# Nanobody side chains against a Bacteroides HNH protein

The target was an HNH endonuclease signature motif containing protein from Bacteroides, possibly a single domain of it.

Target sequence: MPVLILFCLKKFYRTAIIIFSKATLVQDGLRKDASGEYIHRDAYGKAEHPWGWEVDHIKPISEGGTNKLSNLRPLNIPANRGRNN

Starting nanobody, numbered sequentially along the chain: QVQLQESGGGLEQPGGSLRLSCATSGVISSILTMGWYRQAPGKQRELVATFNDSGRANYADFVEGRFTISRDNAKNTVYLQMNGLRPEDTAVYYCHAYLLGRGTGRILSYWGQGTQVTVSS

Here is the predicted structure of the unmutated complex.
């Protein structure tokens, strides 16, 4: 793997960890997102994991939100993507 | 020690219904999340529905409102009511649970052996 690609991956991982740490602590590695859903540090981007999570905009970009850390939160993937009942 | 036992699978017609059950035994700690997964031949196992200990249910997009997960806390049993069945729903359905290990705080994962659901084409 080229050094430049590895450096970019490490930067994204560090940013994701910072965002994850904004969620409410339950225990080491396990948190609850803003909706009360479980998320796990090791399940970033894992859509088939019940505690998988992704980065969400607090204020949507379409409504003037930004990509600054202050506008980013972790959200459980199953809850964020699958819910339309 | 912990065991998950699925039941309720079978053969059904398109548009029909089935009710799957997952009974737990040997649990002496908190169950954080229970869920249903499915695996069709030649496909990867995929999440169908989850139910967490706060009472929230989540569903995969392909469910399209046809399935409902629920829990009877008194019996540590989770159900999957499957309505509007389609041939694409044919798969082995597995129950899964995440628990906290007593005294350690480690997260433990348990799977049932699966129950076959077959929807005729």
């Amino acid at each position: 793997m080229p050094v430049l690609i590895l450096f970019c991956l490490k930067k994204f991982y560090r940013t994701a960890i910072i965002i994850f740490s904004k969620a409410t602590l339950v225990q080491d590695g396990l948190r609850k997102d803003a909706s009360g859903e479980y998320i796990h540090r090791d399940a970033y981007g894992k859509a088939e994991h019940p505690w998988g999570w992704e980065v969400d905009h607090i204020k949507p970009i379409s409504e003037g939100g930004t990509n600054k850390l202050s506008n980013l939160r972790p959200l459980n993937i199953p809850a964020n993507r699958g819910r339309n009942n | 020690q912990v065991q998950l036992q699925e039941s309720g699978g079978g053969l059904e017609q398109p548009g029909g219904s089935l009710r799957l059950s997952c009974a737990t035994s040997g649990v002496i700690s908190s169950i954080l999340t229970m869920g249903w997964y499915r695996q069709a031949p030649g496909k990867q196992r995929e999440l169908v529905a989850t139910f967490n200990d706060s009472g929230r249910a989540n569903y995969a997009d392909f469910v399209e409102g046809r399935f409902t997960i629920s829990r009877d806390n008194a019996k540590n049993t989770v159900y999957l009511q499957m309505n509007g069945l389609r041939p694409e729903d044919t798969a082995v359905y597995y129950c899964h649970a995440y628990l906290l290990g007593r005294g350690t705080g480690r997260i433990l994962s348990y799977w049932g052996q699966g129950t076959q659901v077959t929807v005729s084409s």

Every structure and outcome here came from a computer prediction of the interface, and none was measured in a lab.

## 1. Positions 52 and 53

The first mutant put glycine in place of Asn52 and glutamine in place of Asp53, in the nanobody's CDR2 loop. Both old residues lay against target Tyr38; Asn52 hydrogen-bonded to target Glu37, and Asp53 to Tyr38 itself. The pair was predicted to weaken binding. No reliable pose emerged, perhaps because CDR2 lost its polar grip, and the starting nanobody remained the best design so far.

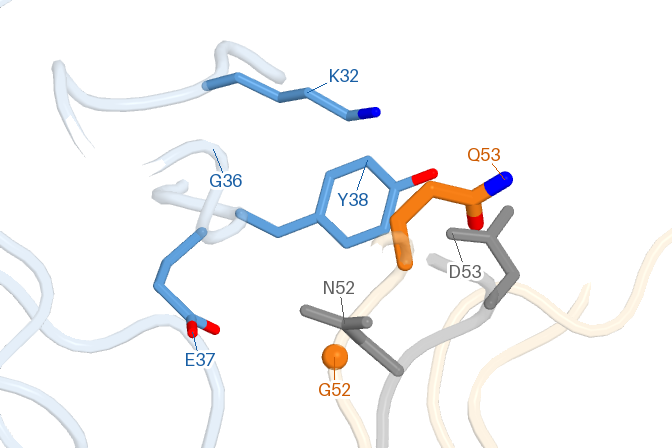
Gly52 and Gln53 (orange) overlaid on the earlier pose, with the old side chains in gray and target Glu37 and Tyr38 in blue. Here and below, any dashes link polar atoms that lie close in one sampled model; only those that persist from model to model count as bonds in the text.

## 2. Position 33

Valine went in place of Thr33, a CDR1 residue that touched and hydrogen-bonded to target Trp51. This was computed to be strongly unfavorable, and the binding mode became uncertain. Valine has nearly threonine's shape but no hydroxyl, which suggests that the hydrogen bond mattered.

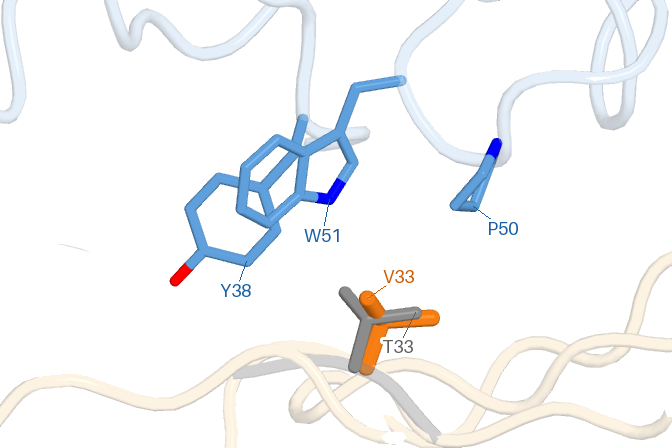
Valine in place of Thr33, near target Tyr38, Pro50 and Trp51.

## 3. Position 59

Aspartate was tried in place of Tyr59, a CDR2 residue that only grazed target Pro78, Gly82 and Arg83. Predicted binding stayed about level, so Tyr59 was kept. Asp59 formed a salt bridge with target Arg81, but at the rim of an interface, competition from water may cancel much of that benefit.

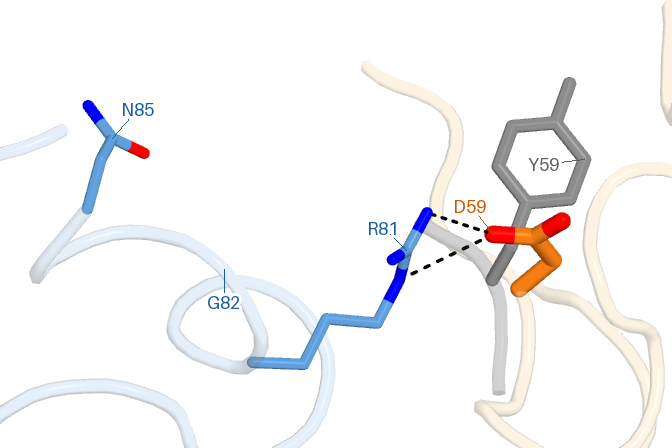
Aspartate in place of Tyr59, near target Arg81, Gly82 and Asn85.

## 4. Position 98

In CDR3, phenylalanine went in place of Tyr98, which rested on target His49, Pro50 and Trp51 and hydrogen-bonded to His49. The substitution was computed to be neutral and was not kept. Phe98 held the same neighbors without the hydrogen bond, so the hydroxyl appeared dispensable.

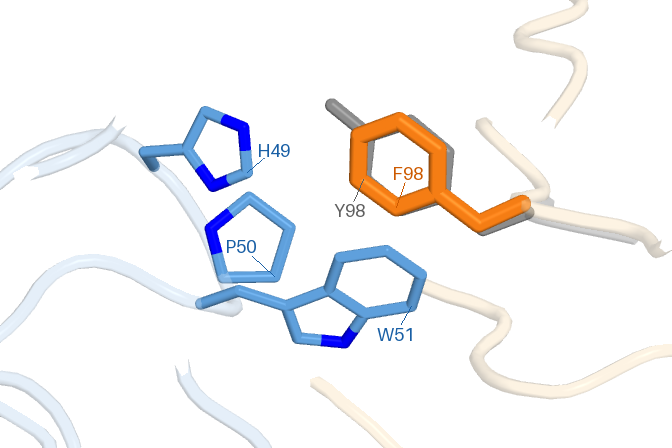
Phenylalanine in place of Tyr98, beside target His49, Pro50 and Trp51.

## 5. Position 58

This mutant had valine in place of Asn58, a CDR2 residue that hydrogen-bonded to target Glu37 and touched Pro78 and Ala79. Little change in binding was predicted, and Asn58 stayed. Val58 retained the Pro78 and Ala79 contacts but not the hydrogen bond. Gains elsewhere, including a salt bridge from nanobody Asp53 to target Lys32, may have offset the losses.

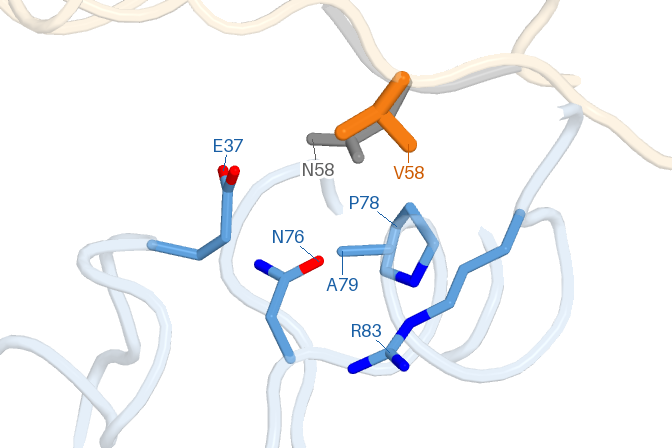
Valine in place of Asn58, near target Glu37, Pro78 and Ala79.

## 6. Positions 52 and 58

Methionine in place of Asn52 came with lysine in place of Asn58, replacing both asparagines that hydrogen-bonded to target Glu37. Together they were predicted to weaken binding sharply, and the model could not place the nanobody with confidence. Lysine could in principle pair with glutamate, but these longer side chains may have crowded the site.

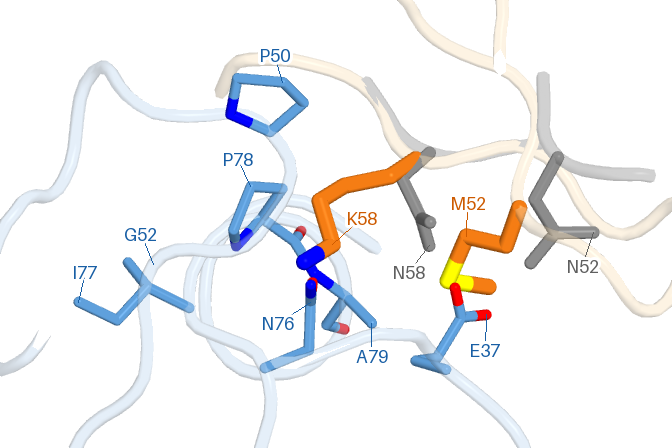
Met52 and Lys58 overlaid on the earlier pose, near target Glu37, Pro50, Pro78 and Ala79.

## 7. Position 58

Next came leucine in place of Asn58, the neighbor of target Glu37, Pro78 and Ala79. It was computed to be unfavorable. Leu58 touched Glu37 and Ala79, while the nanobody lost Leu47's backbone hydrogen bond to target Glu48. Since valine had been tolerated without bonding to Glu37, leucine's extra bulk was the likelier problem.

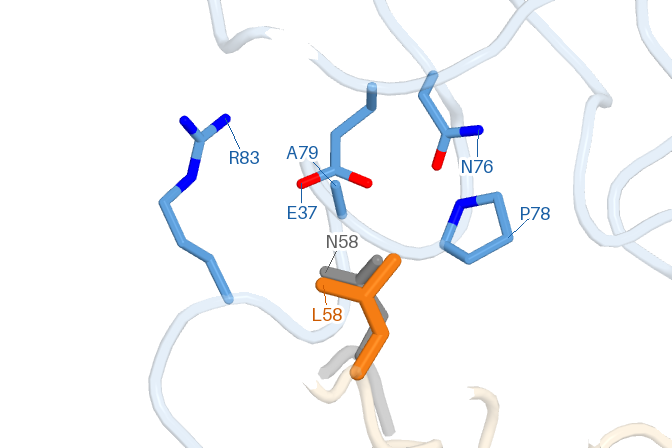
Leucine in place of Asn58, near target Glu37, Pro78 and Ala79.

## 8. Position 53

Tyrosine went in place of Asp53, which leaned on target Tyr38 and hydrogen-bonded to it. Binding was predicted to weaken greatly, with no dependable pose. Aromatic rings can stack, but a short carboxylate able to accept a hydrogen bond seemed the better partner for this tyrosine.

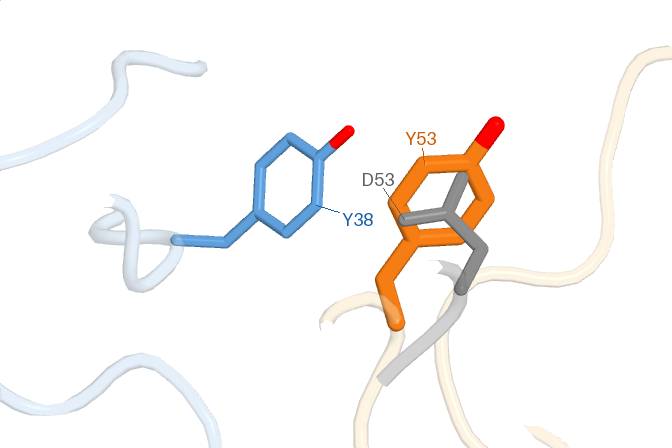
Tyrosine in place of Asp53, beside target Tyr38.

## 9. Position 98

Isoleucine was tried in place of Tyr98, whose ring met target His49, Pro50 and Trp51. This was predicted to strengthen binding greatly, and the mutant became the best design so far.

Ile98 sat on Pro50 and Trp51, and the pose shifted. Nanobody Thr33 reached target Pro50, Leu100 reached target Gln27, and framework Tyr37 hydrogen-bonded to the backbone of target Glu48, while nanobody Asn52 lost its bond to Glu37. A compact, branched side chain probably let the nanobody settle more snugly than either aromatic ring had.

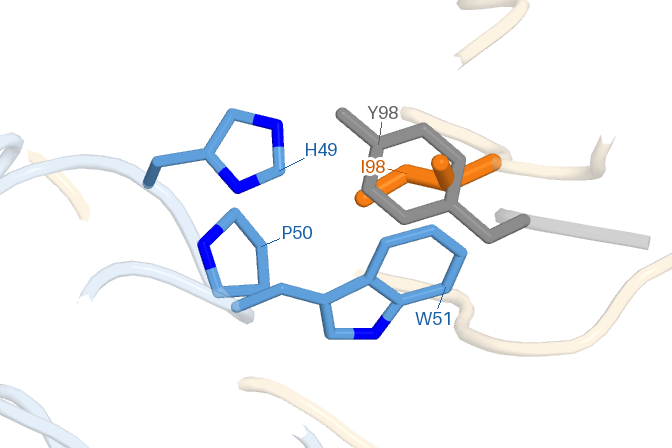
Isoleucine in place of Tyr98, beside target His49, Pro50 and Trp51.

## 10. Positions 52 and 107

This mutant combined glutamine in place of Asn52, which touched target Tyr38, with lysine in place of Ile107, a CDR3 residue now lying against target His40, His49 and Trp51. The combination was computed to be highly unfavorable. Gln52 gained a hydrogen bond to target Glu37 and both positions kept their neighbors, so contacts alone did not explain the result. Burying lysine's charge among those rings may have been costly.

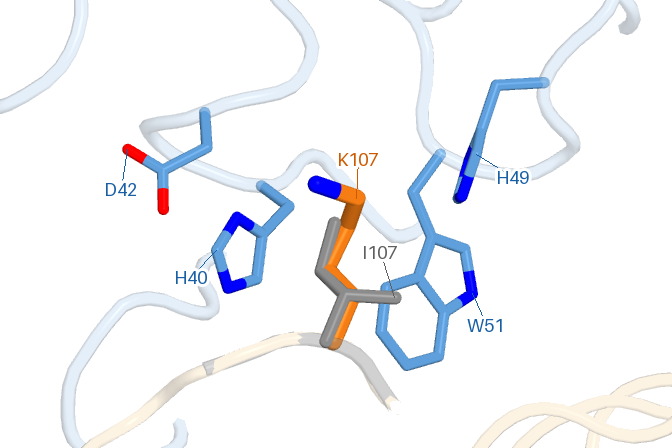
Lysine in place of Ile107, near target His40, His49 and Trp51.

## 11. Positions 32 and 107

Glutamine went in place of Leu32 in CDR1, and aspartate in place of Ile107. Both old residues touched target Trp51, and Ile107 also met His40 and His49. A large weakening of binding was predicted, and no convincing pose was found. Stripping nonpolar cover from Trp51 was a plausible cause, though neither substitution was tested alone.

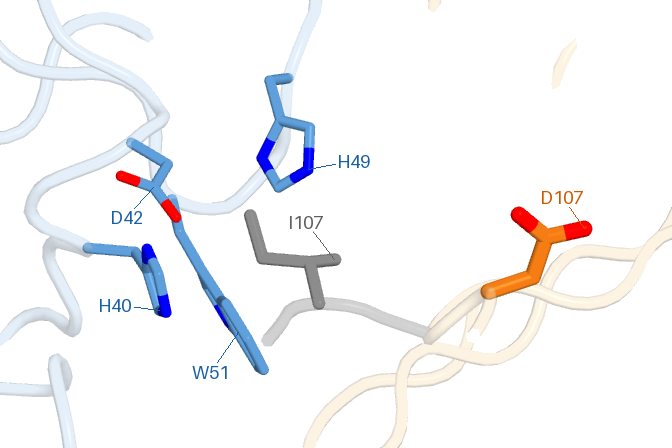
Asp107 overlaid on the earlier pose, near target His40, Asp42, His49 and Trp51.

## 12. Positions 98 and 100

CDR3 received leucine in place of Ile98 and isoleucine in place of Leu100. Ile98 had rested on target Pro50 and Trp51, and Leu100 on Gln27, Leu30 and Trp51. The exchange was computed to be very unfavorable, leaving the pose unresolved. These isomers differ only in where they branch, so shape apparently mattered at one or both positions.

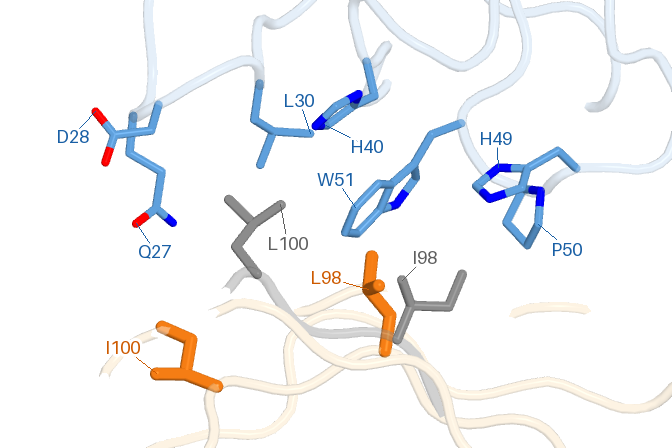
Leu98 and Ile100 overlaid on the earlier pose, near target Gln27, Leu30, Pro50 and Trp51.

## 13. Position 107

Valine in place of Ile107 shortened the side chain facing target His40, His49 and Trp51 by one carbon. That was predicted to weaken binding severely, and no trustworthy pose remained. Valine is also hydrophobic, so this site seemed to need isoleucine's reach as well as its nonpolar character.

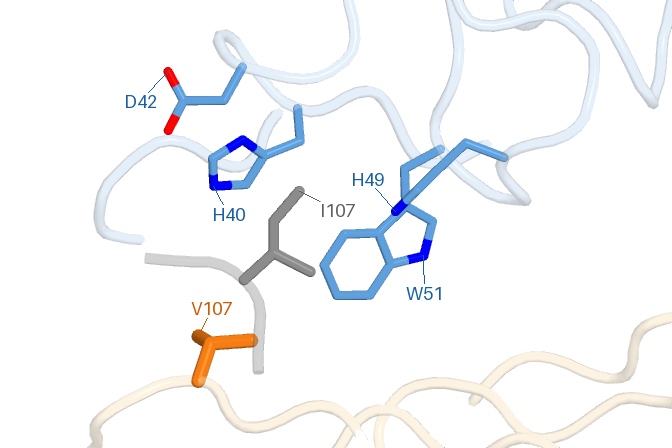
Val107 overlaid on the earlier pose, near target His40, His49 and Trp51.

## 14. Positions 32 and 100

Asparagine in place of Leu32 was paired with phenylalanine in place of Leu100. Both leucines touched target Trp51, and Leu100 also met Gln27 and Leu30. The pair was computed to be favorable and joined Ile98 in the best design so far.

Phe100 kept leucine's partners and added target His40. Asn32 only brushed target Tyr38 and Trp51, but nanobody Ile31 now lay against those two and Leu30. The broader ring and the new CDR1 contacts may both have helped; their shares could not be separated.

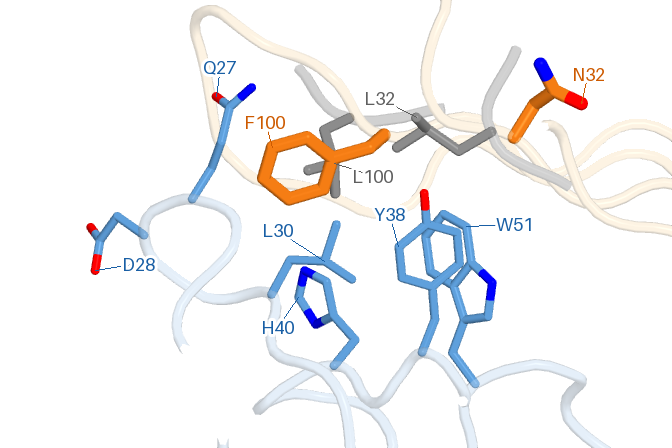
Asn32 and Phe100 in place of leucines, near target Gln27, Leu30, Tyr38, His40 and Trp51.

## 15. Position 98

Valine went in place of Ile98, over target Pro50 and Trp51. Predicted binding was essentially unchanged, and Ile98 stayed. Val98 touched both residues along with target His49, consistent with a site suited to compact side chains that branch near the backbone.

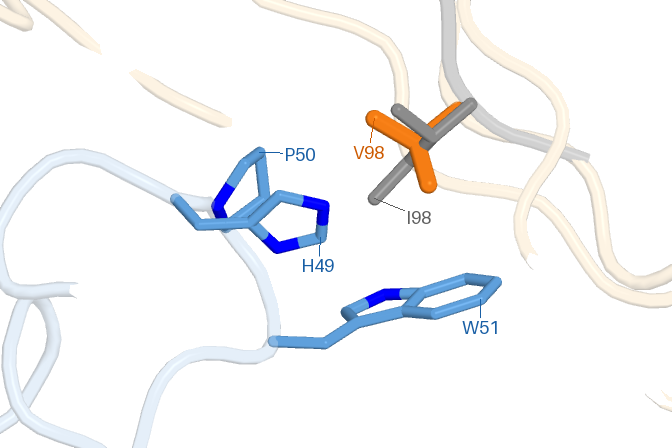
Valine in place of Ile98, beside target His49, Pro50 and Trp51.

## 16. Positions 53 and 98

This mutant carried serine in place of Asp53, the hydrogen-bond partner of target Tyr38, and tyrosine in place of Ile98, which covered target Pro50 and Trp51. It was computed to be strongly unfavorable and gave no credible pose. Restoring the bulky ring probably undid the earlier gain, and losing the carboxylate may have compounded that.

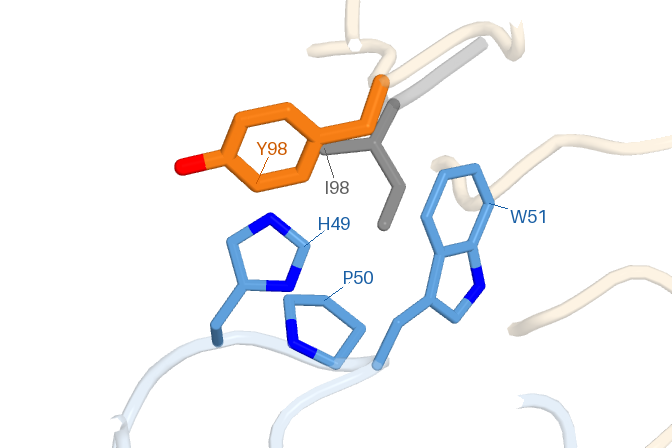
Tyrosine in place of Ile98, beside target His49, Pro50 and Trp51.

## 17. Position 52

Tyrosine was tried in place of Asn52, which rested on target Tyr38. The substitution was predicted to weaken binding. Tyr52 instead met target Glu37, Pro50 and Ala79, and the pose shifted. CDR2 gained polar contacts, but framework Tyr37 and Leu47 lost their hydrogen bonds to target Glu48, suggesting that the ring levered the framework away.

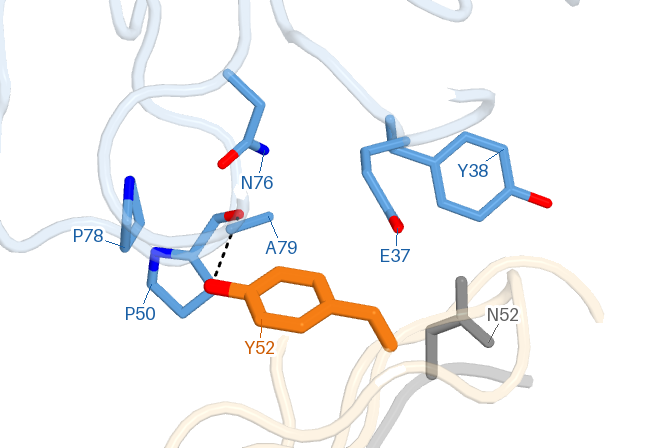
Tyrosine in place of Asn52, near target Glu37, Tyr38, Pro50 and Ala79.

## 18. Positions 56 and 99

Lysine in place of Arg56 came with tryptophan in place of Leu99. In CDR2, Arg56 hydrogen-bonded to the backbone of target Ser35, touched Gly36 and formed a salt bridge with Glu37; in CDR3, Leu99 only skimmed target Trp51. The pair was computed to be unfavorable and was dropped. Lys56 kept both polar interactions, and Trp99 remained peripheral. Lys56 missed Gly36 and nanobody Asn52 left target Tyr38, but these small losses offered no clear explanation.

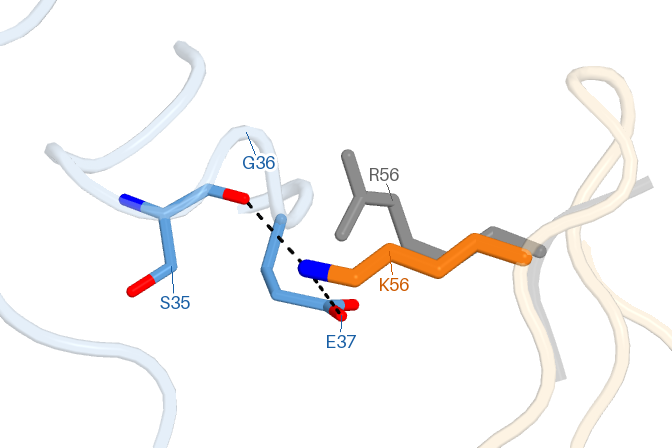
Lysine in place of Arg56, near target Ser35, Gly36 and Glu37.

## What this target wants from a binder

The best design overall was mutant 14, carrying Asn32, Ile98 and Phe100. It was predicted to bind far more strongly than the starting nanobody, with moderate confidence in the modelled interface.

Final sequence: QVQLQESGGGLEQPGGSLRLSCATSGVISSINTMGWYRQAPGKQRELVATFNDSGRANYADFVEGRFTISRDNAKNTVYLQMNGLRPEDTAVYYCHAILFGRGTGRILSYWGQGTQVTVSS

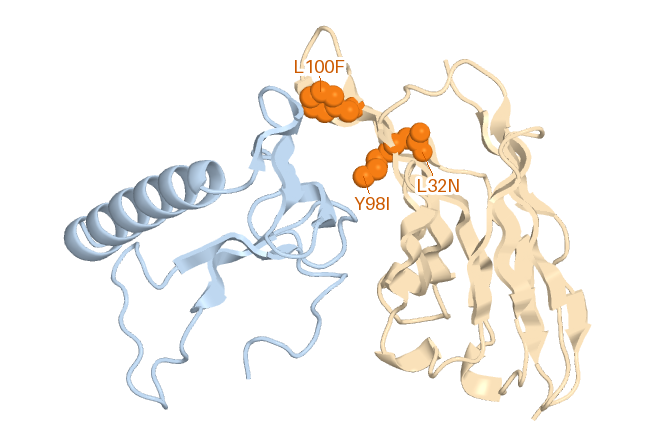
The final complex, with the target in pale blue, the nanobody in pale orange and the substituted side chains as orange spheres.

The predictions favored closely fitted nonpolar side chains around target Trp51 and its neighbors Pro50, His40 and Leu30. On the nanobody, that meant isoleucine or valine at 98, isoleucine at 107, and phenylalanine at 100 together with Asn32, supported by Ile31. Thr33 supplied a hydroxyl that bonded to Trp51.

Around target Glu37 and Tyr38, they favored keeping the nanobody's polar CDR2: a small Asn52, Asp53 as a hydrogen-bond acceptor, a positively charged Arg56, and asparagine at 58, where valine was also tolerated. Framework Tyr37 and Leu47 added hydrogen bonds to target Glu48.

The predictions argued against bulky side chains at nanobody positions 52, 53 and 58, an aromatic ring at 98, removing the hydroxyl at 33, and shortening Ile107. Charge at 107 also looked unfavorable, although it was tested only alongside other substitutions.